Mutating a minibinder against a small terminase subunit

The target is a small terminase subunit from Gammaproteobacteria, or possibly one domain of it. The site considered here spans helices and adjoining loops, with a mixture of nonpolar, polar and charged residues.

Target sequence: MQGLRPGKKTLVERTAHEQILHRLRLAQARLKGIQSKAAKAVAKKELLPEFEGWIEGTLDSDNGRPDEVITTLMVWAVDCGDLPLALRIGEYVVRHNLSLPDNFGRDAADGTHGRNL

Starting minibinder, 70 residues: PTLEEIQEKFRKLLKGWFDVKRKKEKKKKKKKKDDDDDDEDDLEEKLRKYKKQFQELIREAREAIKKEKK

Here is the predicted structure of the unmutated complex.
């Protein structure tokens, strides 16, 4: 006998969002351990395909919600030289006036977290 | 322009845009009464210019990618 009424239409959405955000954080932790910019760019190129579903879903919905995942992926696309992808996301970012990730504009600061470009 | 040059332009533009947005937010928090609106107008104008430059860079990059694909 379960009193749980999962009127949560968001159960699937919440799971996907939590999964992609968790995946982003794991990827950021992996990148933090890489010292070379060239090696980071290679790693970002290998990581981007894992986020393609999120990217396509976000761009297709065109809802303009603040999204650390999508803006971080734009930066990674630029860093790894995937300009077609960077442009698709960049048009979305400009159209919706989204905020860039906190790390992107902080060159000075503590330095540790700011290296996760 | 090469794709590498476009990539560097992209990075510089995003950094400059973000810096101006942070300065504007910081000034808003100060809440100066009778403040000198000239400074606020300058920041708004810079934001407008960055958005235009970003849109132009997107077009320029599209054309460069088309030329390389042939």
């Amino acid at each position: 006998m379960q009193g749980l009424r999962p009127g949560k239409k968001t159960l699937v959405e919440r799971t996907a969002h939590e999964q992609i955000l968790h995946r982003l954080r794991l990827a950021q932790a992996r990148l933090k351990g890489i010292q070379s910019k060239a090696a980071k760019a290679v790693a970002k190129k290998e990581l981007l395909p894992e986020f393609e579903g999120w990217i396509e879903g976000t761009l297709d919905s065109d809802n303009g919600r603040p999204d650390e995942v999508i803006t971080t992926l734009m930066v990674w696309a630029v860093d790894c030289g995937d300009l077609p992808l960077a442009l698709r996301i960049g048009e979305y970012v400009v159209r919706h006036n989204l905020s860039l990730p906190d790390n992107f504009g902080r060159d000075a600061a503590d330095g540790t977290h700011g290296r996760n470009l | 322009p090469t794709l590498e040059e476009i990539q560097e332009k992209f990075r510089k533009l995003l950094k400059g845009w973000f810096d101006v947005k942070r300065k504007k937010e910081k000034k808003k928090k100060k809440k100066k009464k009778d403040d000198d609106d000239d400074d606020e107008d300058d920041l708004e104008e810079k934001l407008r210019k960055y958005k235009k430059q970003f849109q132009e860079l997107i077009r320029e990059a599209r054309e460069a990618i088309k030329k390389e694909k042939k």

All structures and effects on binding described here are computed predictions, not laboratory measurements. Each variant is made from and compared with the template, meaning the best design so far. Residues belong to the binder unless labelled as the target's. The starting design has no reliably predicted position on the target, so its contacts are unknown.

The first variant changes Leu14 to Asn and Phe18 to Tyr, both in helix 1. The predicted effect on binding, judged against the template, is a reduction. Both side chains become more polar, but there is still no dependable placement to explain the result, and the mutations are dropped.

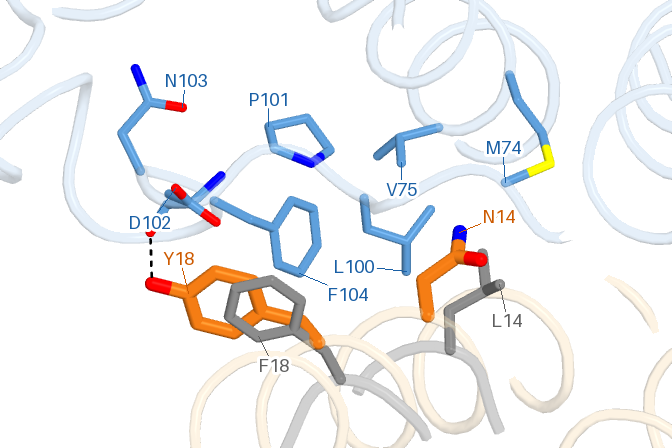
Leu14 to Asn and Phe18 to Tyr, with old side chains gray, new ones orange, and target residues including Met74, Leu100 and Phe104 blue. Only one of the repeated predictions is pictured each time, with dashes for its possible hydrogen bonds; the description keeps to bonds found in a majority of the models.

The next variant pairs Leu3 to Val with Phe18 to Tyr in helix 1. If the binder takes these on, its predicted engagement stays about the same. Its position remains uncertain, and the template stands.

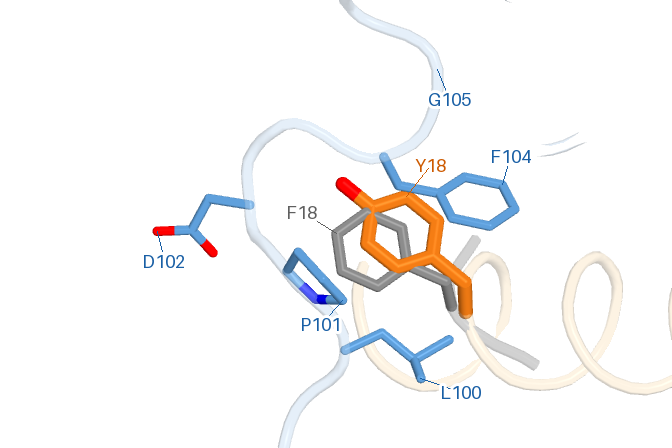
Phe18 to Tyr with target Leu100, Asp102 and Phe104.

Leu14 to Lys and Arg22 to Ala in helix 1 now accompany Ile58 to Val and Arg62 to Phe in helix 2. Carrying them, the design is predicted to bind more weakly than the template. No trustworthy contacts show why, and none of the mutations is kept.

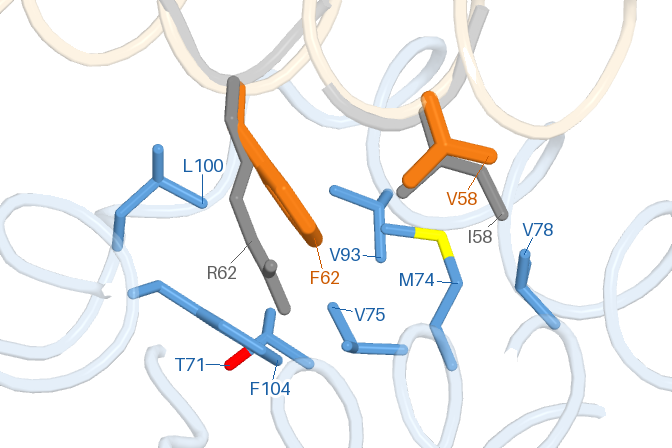
Ile58 to Val and Arg62 to Phe, with the old binder laid onto the new pose, near target Met74, Val78 and Phe104.

Another variant combines Lys15 to Leu in helix 1 with Lys33 to Ser in a loop. The computed effect on binding is roughly neutral. The binder still has no settled placement, so the starting design remains the template.

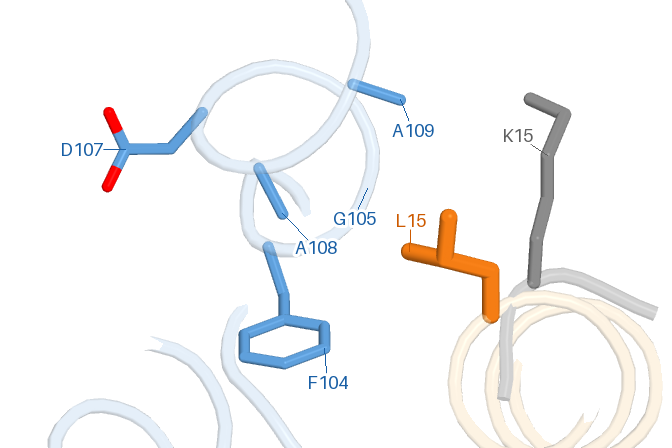
Lys15 to Leu with target Phe104, Asp107 and Ala108.

Next come Lys12 to Asp and Lys21 to Gln, both in helix 1. With these, engagement is predicted to be greatly enhanced. The binder now has a defined position, in which Gln21 rests against target Ser99 and Leu100 and hydrogen bonds to the latter's backbone. Asp12 makes no persistent contact. A neutral amide can both donate and accept hydrogen bonds, which may suit this loop better than lysine does, although an indirect contribution from Asp12 cannot be excluded. Both mutations enter the template.

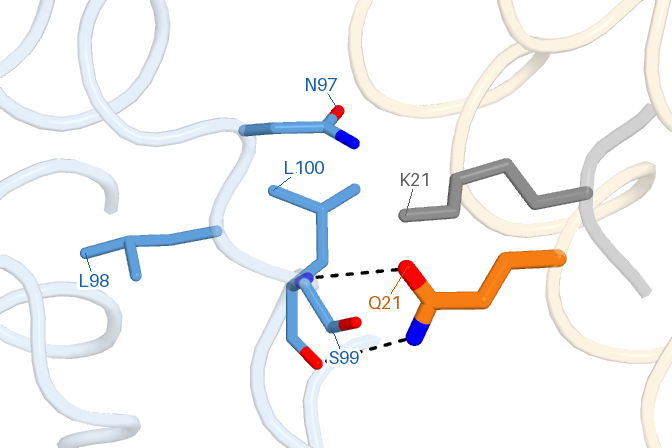
Lys21 to Gln with target Asn97, Leu98, Ser99 and Leu100.

Phe18 to Ile and Gln55 to Asp follow. In the template, Phe18 lies against target Leu100, Phe104 and Gly105, while Gln55 in helix 2 touches target Val94. Carrying this pair, the design is expected to be a far weaker binder, and it can no longer be placed reliably. Isoleucine may fail to cover the loop as a flat ring does, and aspartate would put a charge beside a nonpolar residue. Both are discarded.

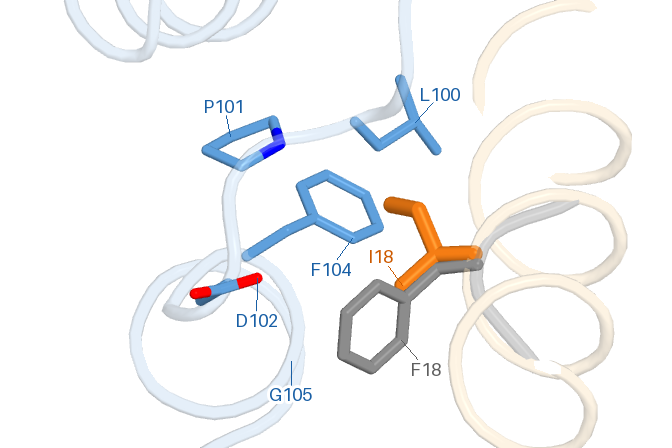
Phe18 to Ile, with the variant laid onto the template's pose, near target Leu100, Phe104 and Gly105.

The next set is Leu14 to Val, Phe18 to Leu, Arg62 to Tyr and Ile65 to Leu. Leu14 touches target Val78 and Leu100, next to the loop covered by Phe18. In helix 2, Arg62 forms a salt bridge with target Glu91, and Ile65 meets target Leu83 and Pro84. The predicted effect is a large reduction in binding, with no dependable placement. Smaller side chains at 14 and 18 and the lost charge are plausible causes that cannot be separated here. The template stays.

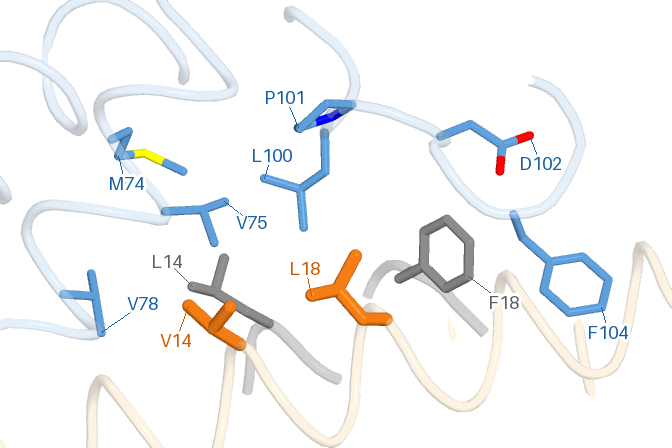
Leu14 to Val and Phe18 to Leu with target Met74, Val78, Leu100 and Phe104.

Phe18 to Tyr is now paired with Lys70 to Gln, altering the ring beside target Leu100 and Phe104 and a terminal residue with no lasting contact. If the binder takes these on, its modelled engagement is preserved. Tyr18 keeps the ring's contacts and adds packing and a backbone hydrogen bond with target Asp102, while Gln70 stays free. An extra hydrogen bond need not bring a gain, perhaps because it replaces bonds to water. Neither mutation is adopted.

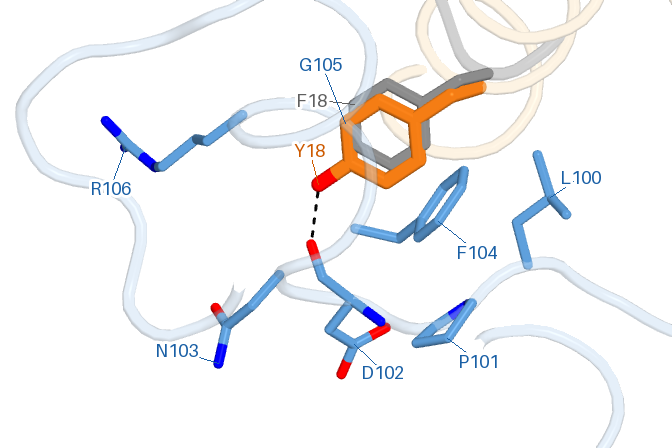
Phe18 to Tyr with target Leu100, Asp102, Phe104 and Gly105.

Phe18 to Tyr then joins Lys51 to Gln, Ala61 to Gly and Glu68 to Ala in helix 2. Phe18 covers the same loop, Lys51 hydrogen bonds to target Asn97, Ala61 touches target Leu87, and Glu68 has no steady partner. Carrying all four, the design is predicted to bind more strongly, and it becomes the template.

Tyr18 again bonds to the backbone of target Asp102. Gln51 keeps the bond to target Asn97 and adds contact with target Val94, while Gly61 only grazes target Leu87. Packing shifts elsewhere too: Phe10 gains target Met74 and Ala86 and Trp17 gains target Val93, whereas Leu14, Gln21 and Phe54 lose packing with target Val78, Leu100 and Met74, respectively. Since tyrosine brought no clear gain in the previous variant, the helix 2 mutations probably contribute, perhaps by letting the binder settle differently.

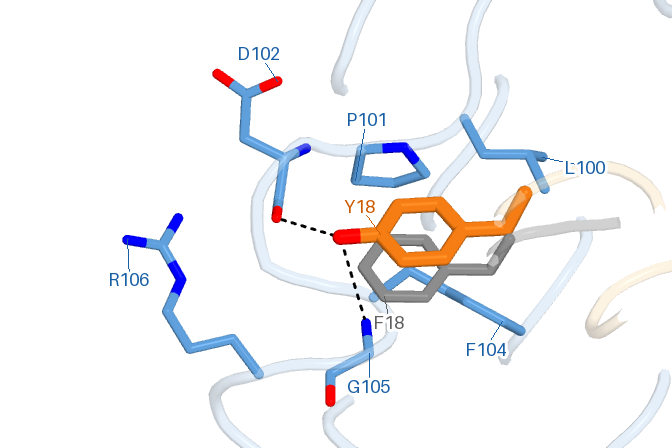
Phe18 to Tyr with target Leu100, Pro101, Asp102 and Phe104.

The following variant changes Leu3 to Ala, Phe10 to Leu, Phe54 to Tyr and Arg62 to Asn. In helix 1, Leu3 touches target Leu83, and Phe10 sits among target Met74, Val78, Ala86 and Leu87. In helix 2, Phe54 meets target Gly90 and Val94, and Arg62 pairs with target Glu91. The computed effect is a reduction in binding. Ala3, Leu10 and Asn62 scarcely reach the target, and Gln21 loses a bond to the backbone of target Leu98. Tyr54 adds contact with target Met74 and a backbone bond to target Ala86, but thinner packing and the missing salt bridge probably outweigh these. The set is dropped.

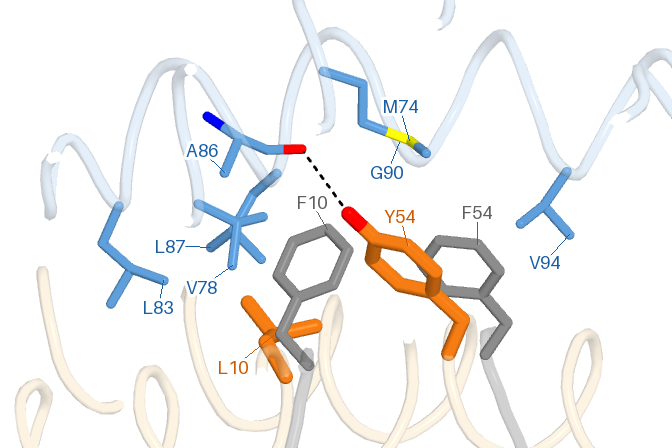
Phe10 to Leu and Phe54 to Tyr with target Met74, Val78, Ala86, Leu87 and Val94.

Gln51 to Ala is tried with Phe54 to Tyr. Both original residues touch target Val94, with Gln51 also bonding to target Asn97 and Phe54 meeting target Gly90. With this pair, engagement is expected to be impaired. Ala51 loses the hydrogen bond and most of its packing, Tyr54 retains only target Val94, and Gln21 again loses its bond to target Leu98. That loss accompanies both Tyr54 variants, hinting that the larger ring shifts the binder. The template is unchanged.

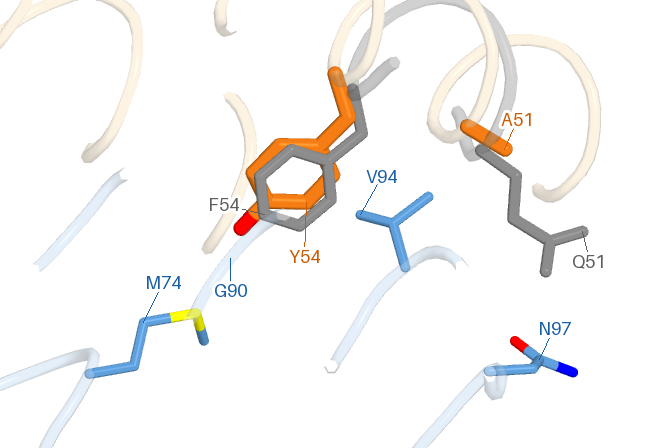
Gln51 to Ala and Phe54 to Tyr with target Met74, Gly90, Val94 and Asn97.

Lys15 to Ile and Arg62 to Met replace a residue that brushes target Phe104 and the salt bridge partner of target Glu91. Carrying them, the design is predicted to be a weaker binder. Ile15 now packs against target Phe104 and Met62 against target Leu87, but these nonpolar contacts may not repay the lost charge pair. Neither is kept.

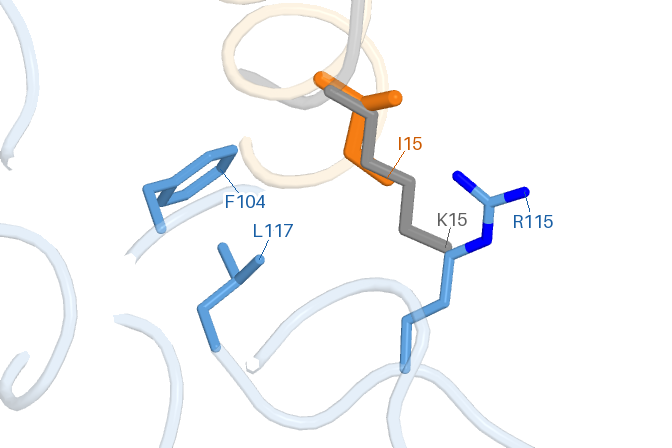
Lys15 to Ile with target Phe104, Arg115 and Leu117.

Next are Gln7 to Arg and Phe54 to Ile. Gln7, in helix 1, bonds to the backbone of target Val78 and touches target Leu83, while Phe54 lies on target Gly90 and Val94. The predicted effect on binding is an improvement. Arg7 keeps the backbone bond and packs against target Val78 itself, and Ile54 retains target Val94. Nearby, Ile58 gains target Gly90, and Gln51 gains a bond to the backbone of target Val94. A smaller residue at 54 may let helix 2 seat more closely, though Arg7 could equally contribute. Both pass into the template.

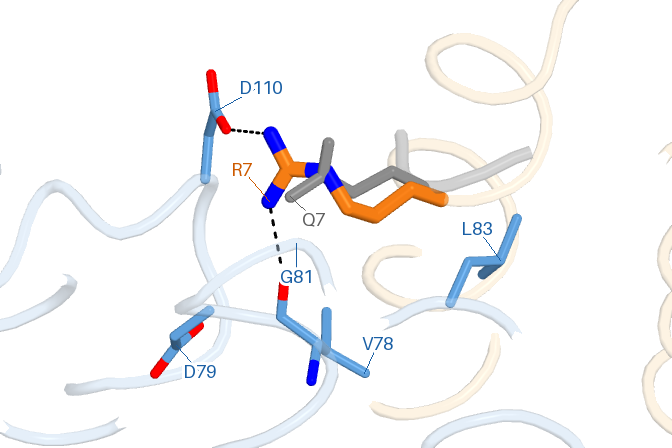
Gln7 to Arg with target Val78, Asp79, Leu83 and Asp110.

Ile6 to Leu, Arg7 to Leu and Arg11 to Gln in helix 1 are combined with Ile65 to Leu. Both isoleucines touch target Leu83, and both arginines lie against target Val78, with Arg7 bonding to its backbone and Arg11 to that of target Ala109. If the binder takes on this set, its modelled engagement is impaired. Leu6 and Leu65 keep the old contacts, Gln11 still touches target Val78, and Leu7 spreads over target Val78, Gly81 and Leu83. Both backbone bonds disappear, however, which is the likeliest cause. The template is retained.

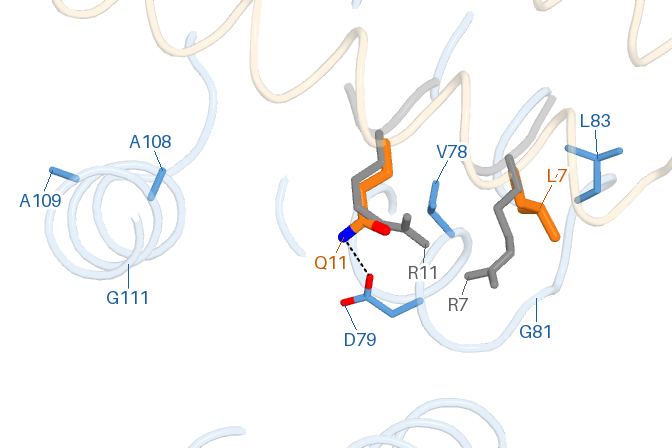
Arg7 to Leu and Arg11 to Gln with target Val78, Gly81, Leu83 and Ala109.

Ile54 to Met and Gln55 to Asn alter neighbors that both rest on target Val94. Carrying them, the design is predicted to bind about as well as the template. Met54 holds that contact, the shorter Asn55 nearly loses it, and Phe10 and Ile58 part from target Ala86 and Gly90, respectively. These small packing changes seem tolerated, but the mutations are not carried forward.

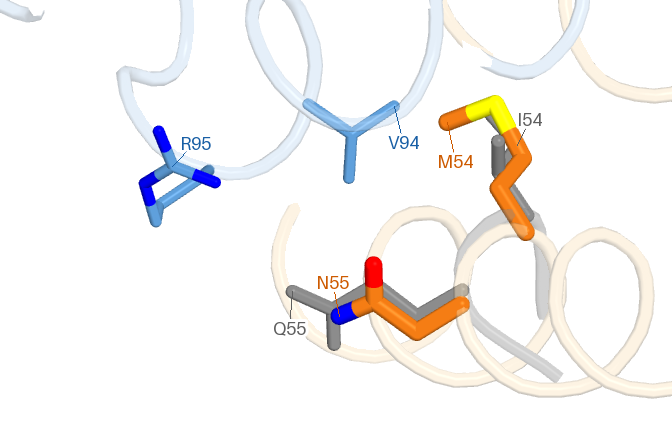
Ile54 to Met and Gln55 to Asn with target Val94 and Arg95.

Another helix 1 variant changes Leu14 to Ile, Lys15 to Arg, Trp17 to Leu and Gln21 to Trp. Leu14 touches target Met74, Leu100 and Phe104, and Lys15 meets target Phe104 and Ala108. Trp17 spans target Val93, Val94, Asn97 and Leu100, while Gln21 bonds to the backbone of target Leu98 and Leu100. The computed effect is a large reduction in binding, and the binder's position becomes uncertain. Leucine probably cannot fill the space left by Trp17, nor tryptophan reproduce the bonds of Gln21, though no single mutation can be blamed. All are discarded.

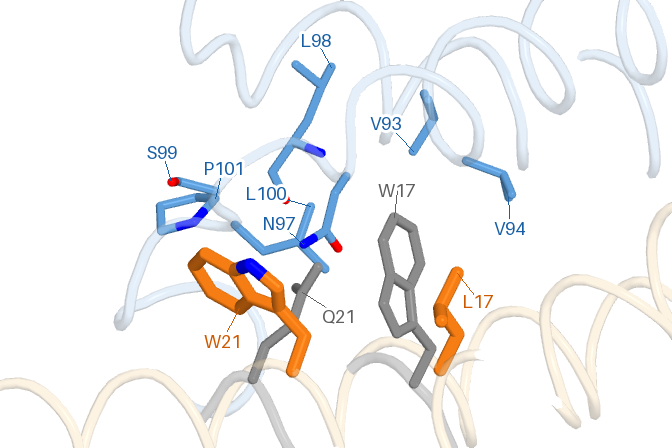
Trp17 to Leu and Gln21 to Trp with target Val93, Val94, Leu98 and Leu100.

The best design overall carries Gln7 to Arg, Lys12 to Asp, Phe18 to Tyr, Lys21 to Gln, Lys51 to Gln, Phe54 to Ile, Ala61 to Gly and Glu68 to Ala. It is predicted to bind far better than the start, through a confidently modelled interface.

Final sequence: PTLEEIREKFRDLLKGWYDVQRKKEKKKKKKKKDDDDDDEDDLEEKLRKYQKQIQELIREGREAIKKAKK

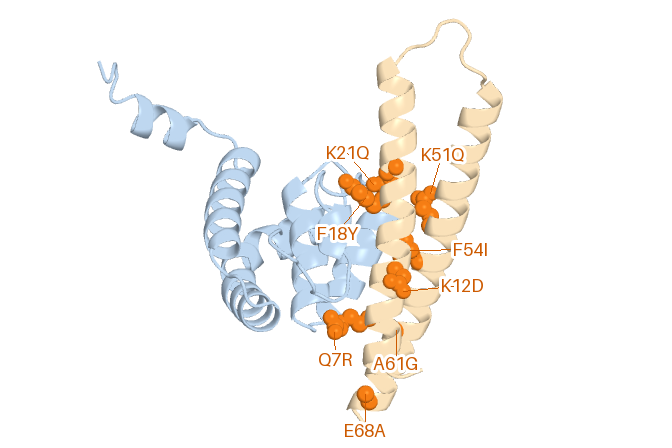
The whole final complex, with the target pale blue, the binder pale orange and side chains that differ from the start as orange spheres.

Against this target, the predictions favor a nonpolar core edged by hydrogen bonds to the target's backbone. The core uses large rings at 10 and 17 against the target's helices, leucine at 14, and phenylalanine or tyrosine at 18 over target Leu100 and Phe104. Aliphatic residues at 3, 6 and 65 surround target Leu83, Ile58 covers target Leu87 and Gly90, and isoleucine or methionine at 54 suits target Val94. At the edges, the favored residues are glutamine at 21 and 51 and arginine at 7 and 11 for backbone bonds, with arginine at 62 beside target Glu91.

Because the mutations come in groups, the lessons for single positions remain inferences. The predictions nonetheless argue against shrinking the rings at 10, 17 and 18, placing tyrosine at 54, or giving up the polar contacts at 7, 11, 21, 51 and 62, even in exchange for more nonpolar packing.